# Fitting a nanobody to an anti-sigma factor antagonist

This site asks a binder to cover greasy leucine and methionine side chains on a helix while also satisfying the polar groups around them. Burying the grease is generally favorable, but burying a polar group without a partner has a cost. The target is an anti-sigma factor antagonist from Actinacidiphila alni, possibly a single domain of it, and the binder is a 117-residue nanobody. Every structure here, and every gain, loss or lack of change, is a computational estimate rather than a measurement.

Target sequence: MSESMSMVSGEASGDVAILAPEGELDHVTTPGFYNSATAALETHSLLVLDLSGLEFCDSTGLNALLRLQRRAKEAGGSIALVAPSQQVVLLLRMTATEQSLPVYDSRDQAVEAMRGRTNS

Starting nanobody: QVQLQESGGGLVEAGGSLRLSCLGSGLISSFDVVGWFRQAPGKEREFVASISIAGGSTNYADSVKGRFTISRDNAKNTVYLQMSSLKPEDTAVYYCAGHGEDYPLVWGQGTQVTVSS

Predicted complex (target, then binder):
Amino acid sequence: MSESMSMVSGEASGDVAILAPEGELDHVTTPGFYNSATAALETHSLLVLDLSGLEFCDSTGLNALLRLQRRAKEAGGSIALVAPSQQVVLLLRMTATEQSLPVYDSRDQAVEAMRGRTNS
Amino acid sequence: QVQLQESGGGLVEAGGSLRLSCLGSGLISSFDVVGWFRQAPGKEREFVASISIAGGSTNYADSVKGRFTISRDNAKNTVYLQMSSLKPEDTAVYYCAGHGEDYPLVWGQGTQVTVSS
């Protein structure tokens, strides 16, 4: 019996892929999350990571978010975060050598902002 | 568990200076990054400055660049925040925080800074 991934399978809203990891993002779970996110970036240049179900993120998980942002930029796209916990927001601010992971309150806000950047 | 303790807060006139200290109960070199945050009444806690403990690299919020300086003294197990040209908008409780592999986020209890006009 295969364990389900700790990650929720993604969905798409037009040109934006959405992934919603749940639980913890640590050295055990990060490889699966990273693989899912990079796969989504192969088919969509815009990726929303809904972190509302993420209770914990260690340095391994944080580094994966930063690597994903770099990878998305190299492909001409971008990543946005939705509803990260206060702990994650403060960690990103405290440790960021790049301060370019935009944060939104909802998936709708993130999708609109990302499409707005590509419009007009 | 490593604990962080802030000191040096107080009341100061606008344009004045204060130095905050953050002392660890254990080795502060066990953190990768130590930083300062602040929280004014009715507002969310916001980032002020951080320093990489091993390399000494610093990062500042735009609102404090040029006025605040973060530094560390690993031998004294202490991180400092030198605040100058203080404004009433800097009034807040200032918290020290540490992040490392074994400590996702450790907070001090906070020290009050009040800047009067």

Numbering runs sequentially along each chain and follows no antibody scheme. At the outset, the nanobody's Val33, Phe37, Phe47, Ser50 and His99 surround target Met94, with Ser50 also hydrogen-bonding to its backbone. Nanobody Phe37 and Trp107 cover target Leu90, Phe47 meets Arg93, and His99 reaches Leu91 and Thr95.

All swaps are in the nanobody. Each variant is built on and compared with the incumbent, the best design up to that point.

## The face around target Met94

Variant 1 combines N59R in CDR2 with G98S and P104K in CDR3, and computed binding goes down sharply. The original residues only graze the target: Asn59 at Arg93 and Ala96, Gly98 at Met94, and Pro104 at Gln87 and Leu91. The variant has no reliable pose. An arginine beside target Arg93 could be repelled, but the three effects cannot be separated.

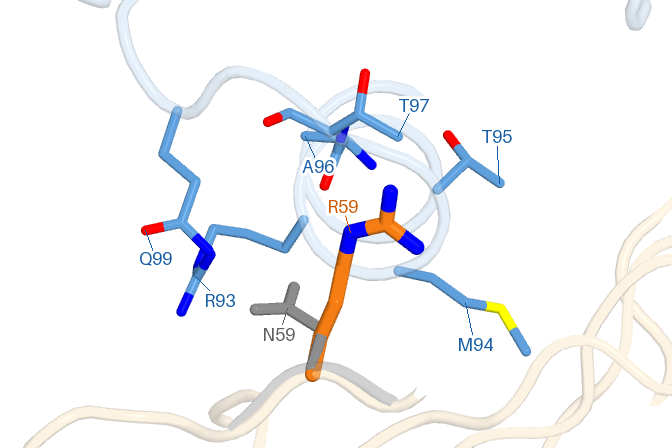
N59R laid onto the earlier pose near target Arg93, Met94 and Ala96, with the old side chain gray, the new one orange and target residues blue. Here and below, any dashes link polar atoms that lie close in one sampled model; only those that persist from model to model count as bonds in the text.

Variant 2, with G35I in CDR1 plus N59E and P104A, is a far poorer predicted binder. Gly35 lies at the edge of target Met94, where isoleucine may not fit. Glutamate might seem a good partner for target Arg93, but the model finds no dependable arrangement in which to check that.

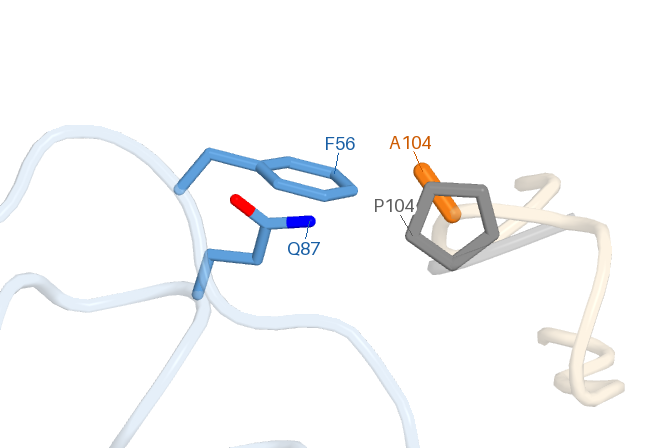
P104A laid onto the earlier pose beside target Phe56 and Gln87.

With V33F in CDR1 and G98V in CDR3, computed binding goes up, and variant 3 becomes the incumbent. Val33 packed against target Met94, and the phenylalanine covers Thr95 as well. Val98, like the glycine, only brushes Met94. Elsewhere, nanobody Asp32 gains a hydrogen bond to target Ser59, Arg45 meets Leu90, and His99 trades Met94 for Asp58. Wider nonpolar coverage plausibly helps, though neither swap is tested alone.

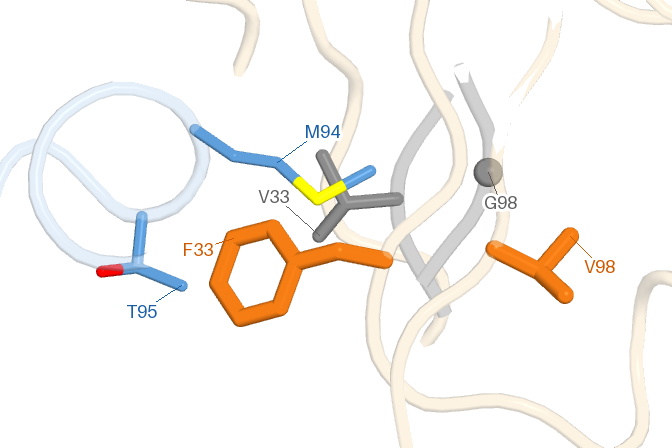
V33F and G98V with target Met94 and Thr95.

Variant 4 introduces G35L in CDR1 and L105S in CDR3, and computed binding goes down a long way. Leu105 lay against target Leu90, Leu91 and Met94, a greasy patch that serine is ill suited to cover. Leucine at 35 may also crowd Met94, which the glycine only skirted. With no credible pose, both explanations are inferences.

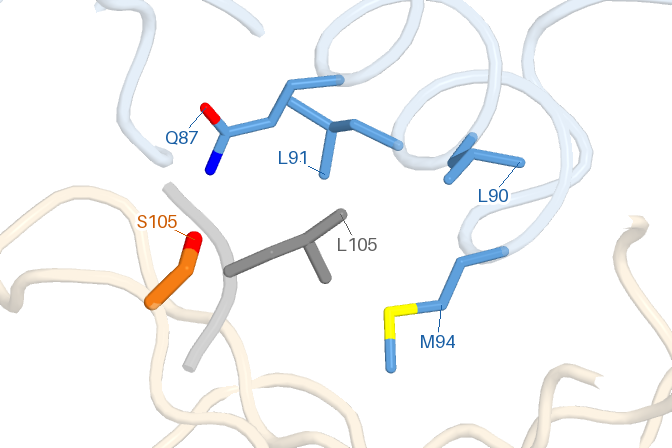
L105S laid onto the earlier pose by target Gln87, Leu90, Leu91 and Met94.

## CDR1 and CDR3 near target Asp58 and Ser59

Three CDR3 swaps, E101Y, P104Y and L105F, make variant 5 a poorer predicted binder. The backbone of Glu101 hydrogen-bonded to target Ser59, whereas the tyrosine merely grazes Asp58, Ser59 and Thr60. Pro104 rested on target Phe56, which Tyr104 hardly reaches. Phe105 keeps the leucine's contacts and adds Gln87, while nanobody Asn59 gains Ala96 and Arg45 loses Leu90. The extra bulk may push the loop away from its polar partner.

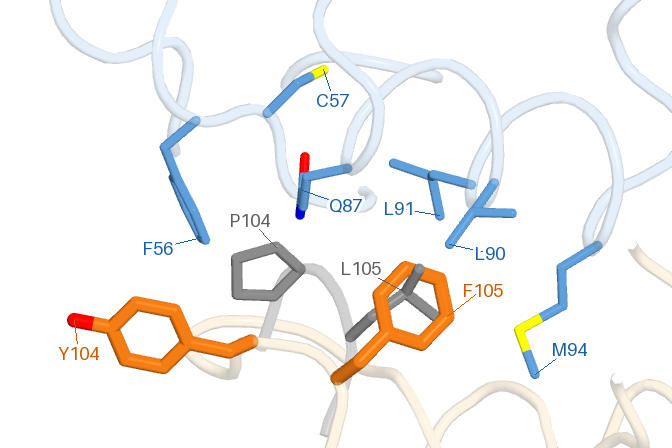
L105F and P104Y among target Phe56, Gln87, Leu90, Leu91 and Met94.

Variant 6 changes only D102E in CDR3, and computed binding goes down. Asp102 made a backbone hydrogen bond to target Asp58 despite the closeness of their negative charges. Glu102 holds no stable contact. Nanobody Asp32 also loses target Ser59, His99 loses Asp58 and Arg45 loses Leu90, although Asn59 picks up Ala96. In this loop sequence, one extra methylene seems to unsettle a whole edge of the interface.

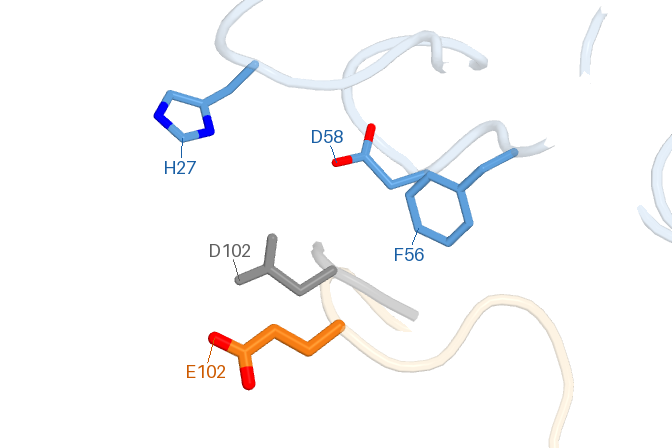
D102E near target His27, Phe56 and Asp58.

Combining D32N in CDR1, S50D in CDR2 and A97S at the base of CDR3 gives a much poorer predicted binder in variant 7, with no trustworthy pose. Asp32 hydrogen-bonded to target Ser59, Ser50 bonded to the Met94 backbone, and Ala97 was at the fringe of Met94. Aspartate at 50 is a plausible culprit, since a carboxylate normally cannot donate a hydrogen bond and is costly to bury.

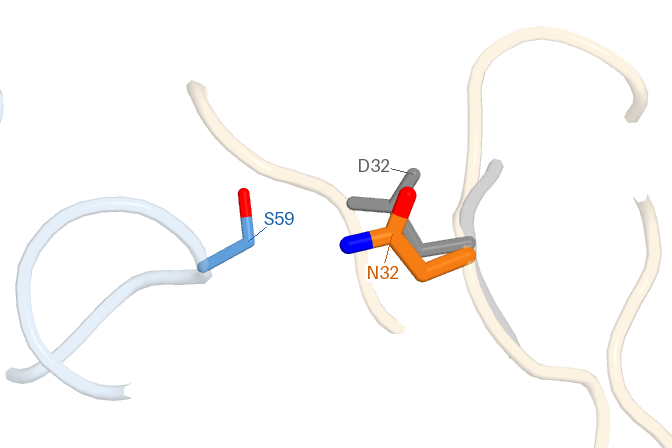
D32N laid onto the earlier pose next to target Ser59.

In variant 8, F33G accompanies the CDR3 swaps G100F and D102L, and computed binding goes down steeply. No convincing complex emerges. Glycine removes the ring that covered target Met94 and Thr95, phenylalanine adds bulk where Gly100 skimmed Asp58 and Ser59, and leucine replaces the residue whose backbone held Asp58. Any of these could be responsible.

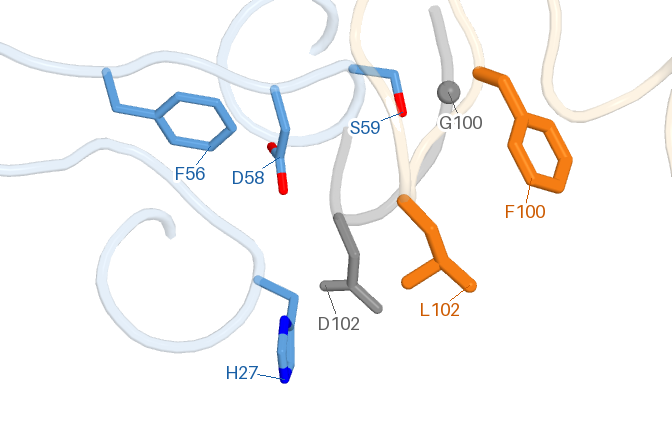
D102L and G100F near target His27, Phe56, Asp58 and Ser59.

Variant 9 rewrites a stretch of CDR3 with E101N, D102E and Y103V. It is a better predicted binder and takes over as incumbent. Positions 101 and 102 keep their backbone hydrogen bonds to target Ser59 and Asp58, respectively, and the close approach of like charges is gone. Val103 only grazes Asp58, as the tyrosine did, and nanobody Gly100 gains a backbone bond to Ser59.

D102E hurt on its own, so its effect evidently depends on its neighbors. Removing the charge at 101 or the bulk at 103 may let the loop settle.

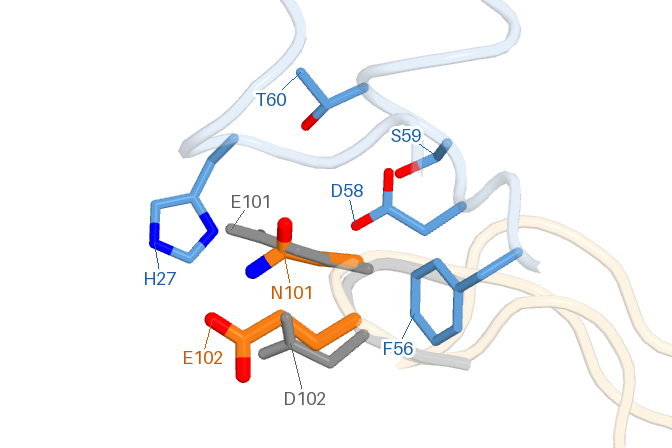
D102E and E101N alongside target Phe56, Asp58, Ser59 and Thr60.

## CDR2 and its neighbors on the target helix

S50K alone, in variant 10, sends computed binding far down. Ser50 both touched target Met94 and hydrogen-bonded to its backbone, and the lysine version cannot be placed with confidence. Lysine can donate a hydrogen bond, but it is probably too long and too charged for this space.

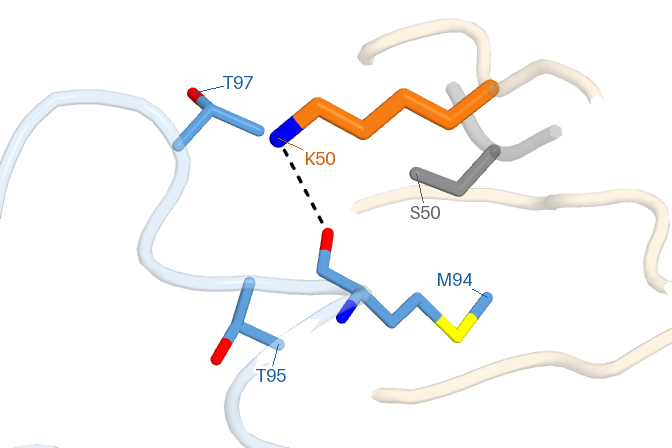
S50K with target Met94, Thr95 and Thr97.

Variant 11 pairs F33W with L105W and is a poorer predicted binder. Trp33 touches the same target residues as Phe33, Met94 and Thr95. Trp105 adds target Leu91 to Gln87, Leu90 and Met94, but loses the leucine's backbone hydrogen bond to Gln87. Nanobody Gly100 loses its bond to target Ser59, His99 shifts from Ser59 to Met94, and Asn59 moves its bond from the backbone of Arg93 to that of Met94. The larger rings appear to gain packing at the expense of polar alignment.

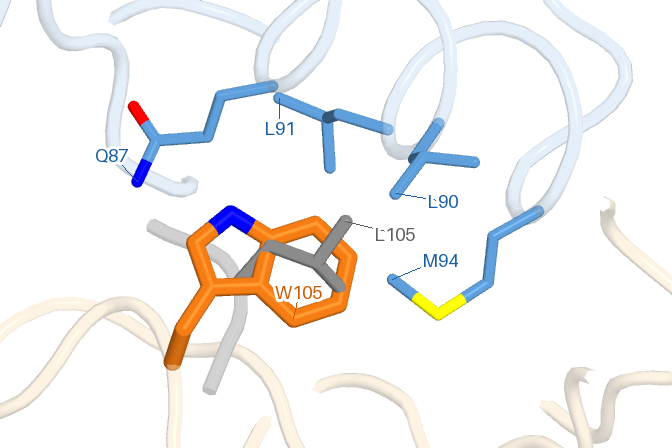
L105W against target Gln87, Leu90, Leu91 and Met94.

For variant 12, the single swap S50I, computed binding again goes down heavily and no reliable pose is found. Isoleucine ought to suit target Met94, but it is bulkier than serine and has no hydroxyl to offer the backbone. Taken with the aspartate and lysine variants, this suggests that position 50 needs to be small, uncharged and able to hydrogen-bond.

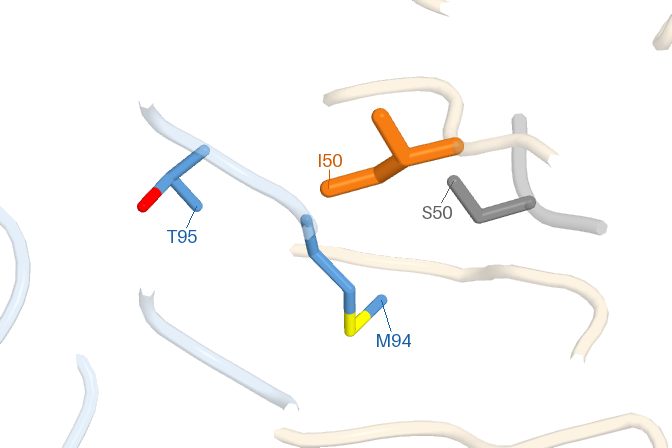
S50I beside target Met94 and Thr95.

Variant 13 carries N59F, V98Y and L105S, and it is a much poorer predicted binder that lacks a dependable pose. Nanobody Asn59 bonded to the backbone of target Arg93 and touched Ala96, and a phenyl ring cannot supply that bond. Tyrosine may be too large where Val98 brushed Met94. Serine at 105 again removes a greasy side chain from target Leu90 and Met94, though never as a lone swap.

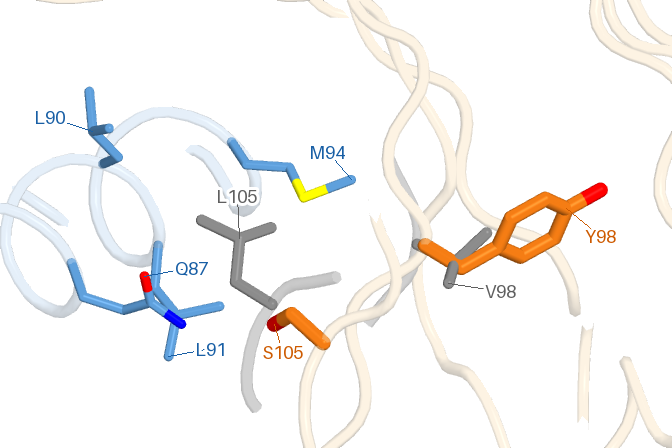
L105S and V98Y laid onto the earlier pose near target Gln87, Leu90, Leu91 and Met94.

## CDR3 between the target's loop and helices

Computed binding goes up with P104F, making variant 14 the incumbent. Pro104 packed only against target Phe56. Phenylalanine reaches Glu55, Phe56 and Cys57 in the loop, and Gln87, Val88 and Leu91 on the helix. Nanobody His99 also regains target Met94 and bonds to the Ser59 backbone.

This gain belongs to one swap, whose ring seems to fill a largely nonpolar gap. Tyrosine did not settle there in variant 5, but it had an extra hydroxyl and different neighbors.

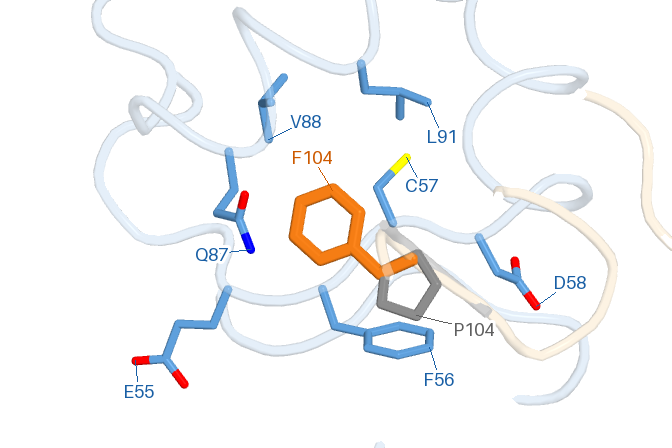
P104F among target Glu55, Phe56, Cys57, Gln87, Val88 and Leu91.

Variant 15, with S50D, V98M and E102T, is a far poorer predicted binder. Aspartate again displaces the serine bonded to target Met94, methionine lengthens a side chain at the edge of that same residue, and branched threonine could distort the backbone that held Asp58. Earlier results cast suspicion on position 50, but there is no credible pose to consult.

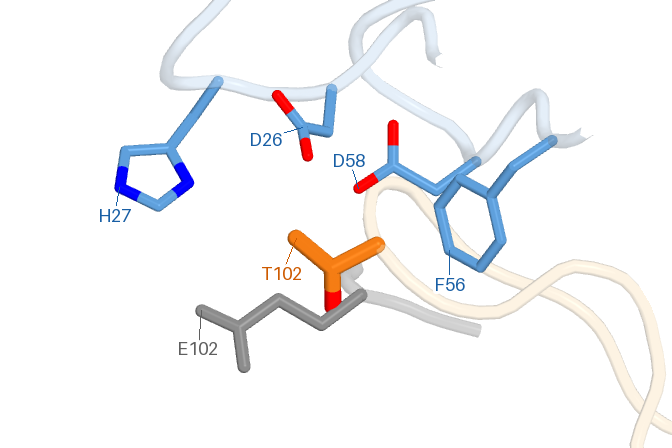
E102T laid onto the earlier pose near target Asp26, His27, Phe56 and Asp58.

Variant 16 makes just G100S in CDR3, and computed binding goes down sharply. Gly100 used its backbone to hydrogen-bond with target Ser59, including a link between the two backbones. Ser100 keeps no lasting contact, nanobody Asp32 loses its Ser59 bond, and His99 loses both its Ser59 bond and its Asp58 packing. The loop probably needs glycine's conformational freedom or its lack of a side chain, which also fits the G100F variant.

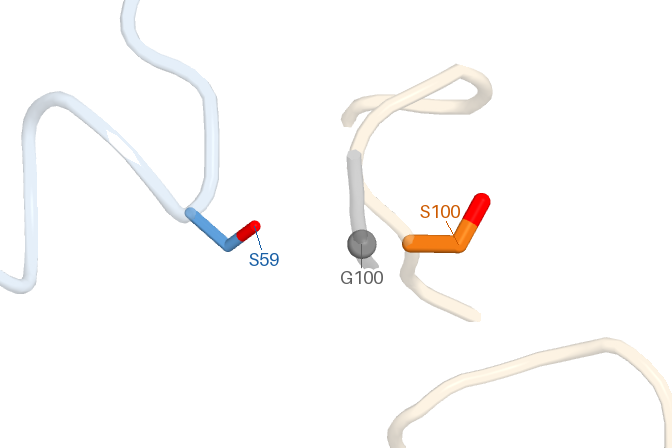
G100S next to target Ser59.

Together, G35K, N101H and F104D make variant 17 a much poorer predicted binder, with no reliable pose. Lysine brings bulk and charge to the edge of target Met94, and histidine replaces a residue whose backbone bonded to Ser59. Aspartate exchanges the broad packing of Phe104 for a negative charge near target Glu55. The individual costs remain unknown.

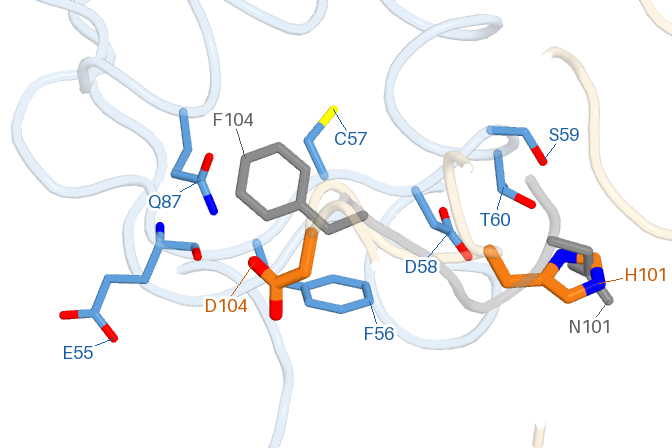
F104D and N101H laid onto the earlier pose near target Glu55, Phe56, Asp58, Ser59 and Gln87.

## What this target wants

The best design is variant 14, carrying V33F, G98V, E101N, D102E, Y103V and P104F. It is a far better predicted binder than the starting nanobody, and its interface is modelled with confidence.

Final nanobody: QVQLQESGGGLVEAGGSLRLSCLGSGLISSFDFVGWFRQAPGKEREFVASISIAGGSTNYADSVKGRFTISRDNAKNTVYLQMSSLKPEDTAVYYCAVHGNEVFLVWGQGTQVTVSS

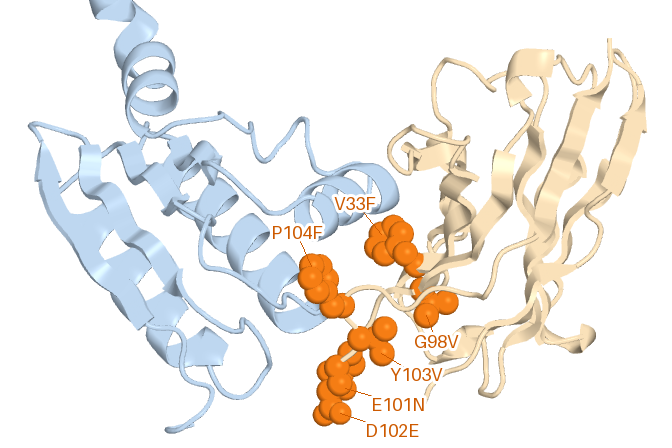
The final complex, with the target pale blue, the nanobody pale orange and side chains that differ from the start shown as orange spheres.

The predictions favor fitted nonpolar cover for the target's Leu90, Leu91 and Met94. Nanobody Phe33, Phe37, Phe47, Leu105 and Trp107 supply it, while Phe104 bridges to target Phe56. Bigger is not automatically better, as variants with tryptophan at 33 or an aromatic at 105 fare worse.

They also favor precise hydrogen bonds around that core. Nanobody Ser50 and Asn59 hold the backbone of target Met94 and Arg93. Nanobody Asp32, His99 and the backbone of positions 100 to 102 engage target Ser59 and Asp58. Keep serine at 50 and glycine at 100, where single swaps bring large predicted losses, and treat 101 to 103 as a unit.

The evidence is weaker where swaps come only in groups, but the predictions also argue against bulk at nanobody position 35, anything much larger than valine at 98, charge at 104 and a small polar side chain at 105.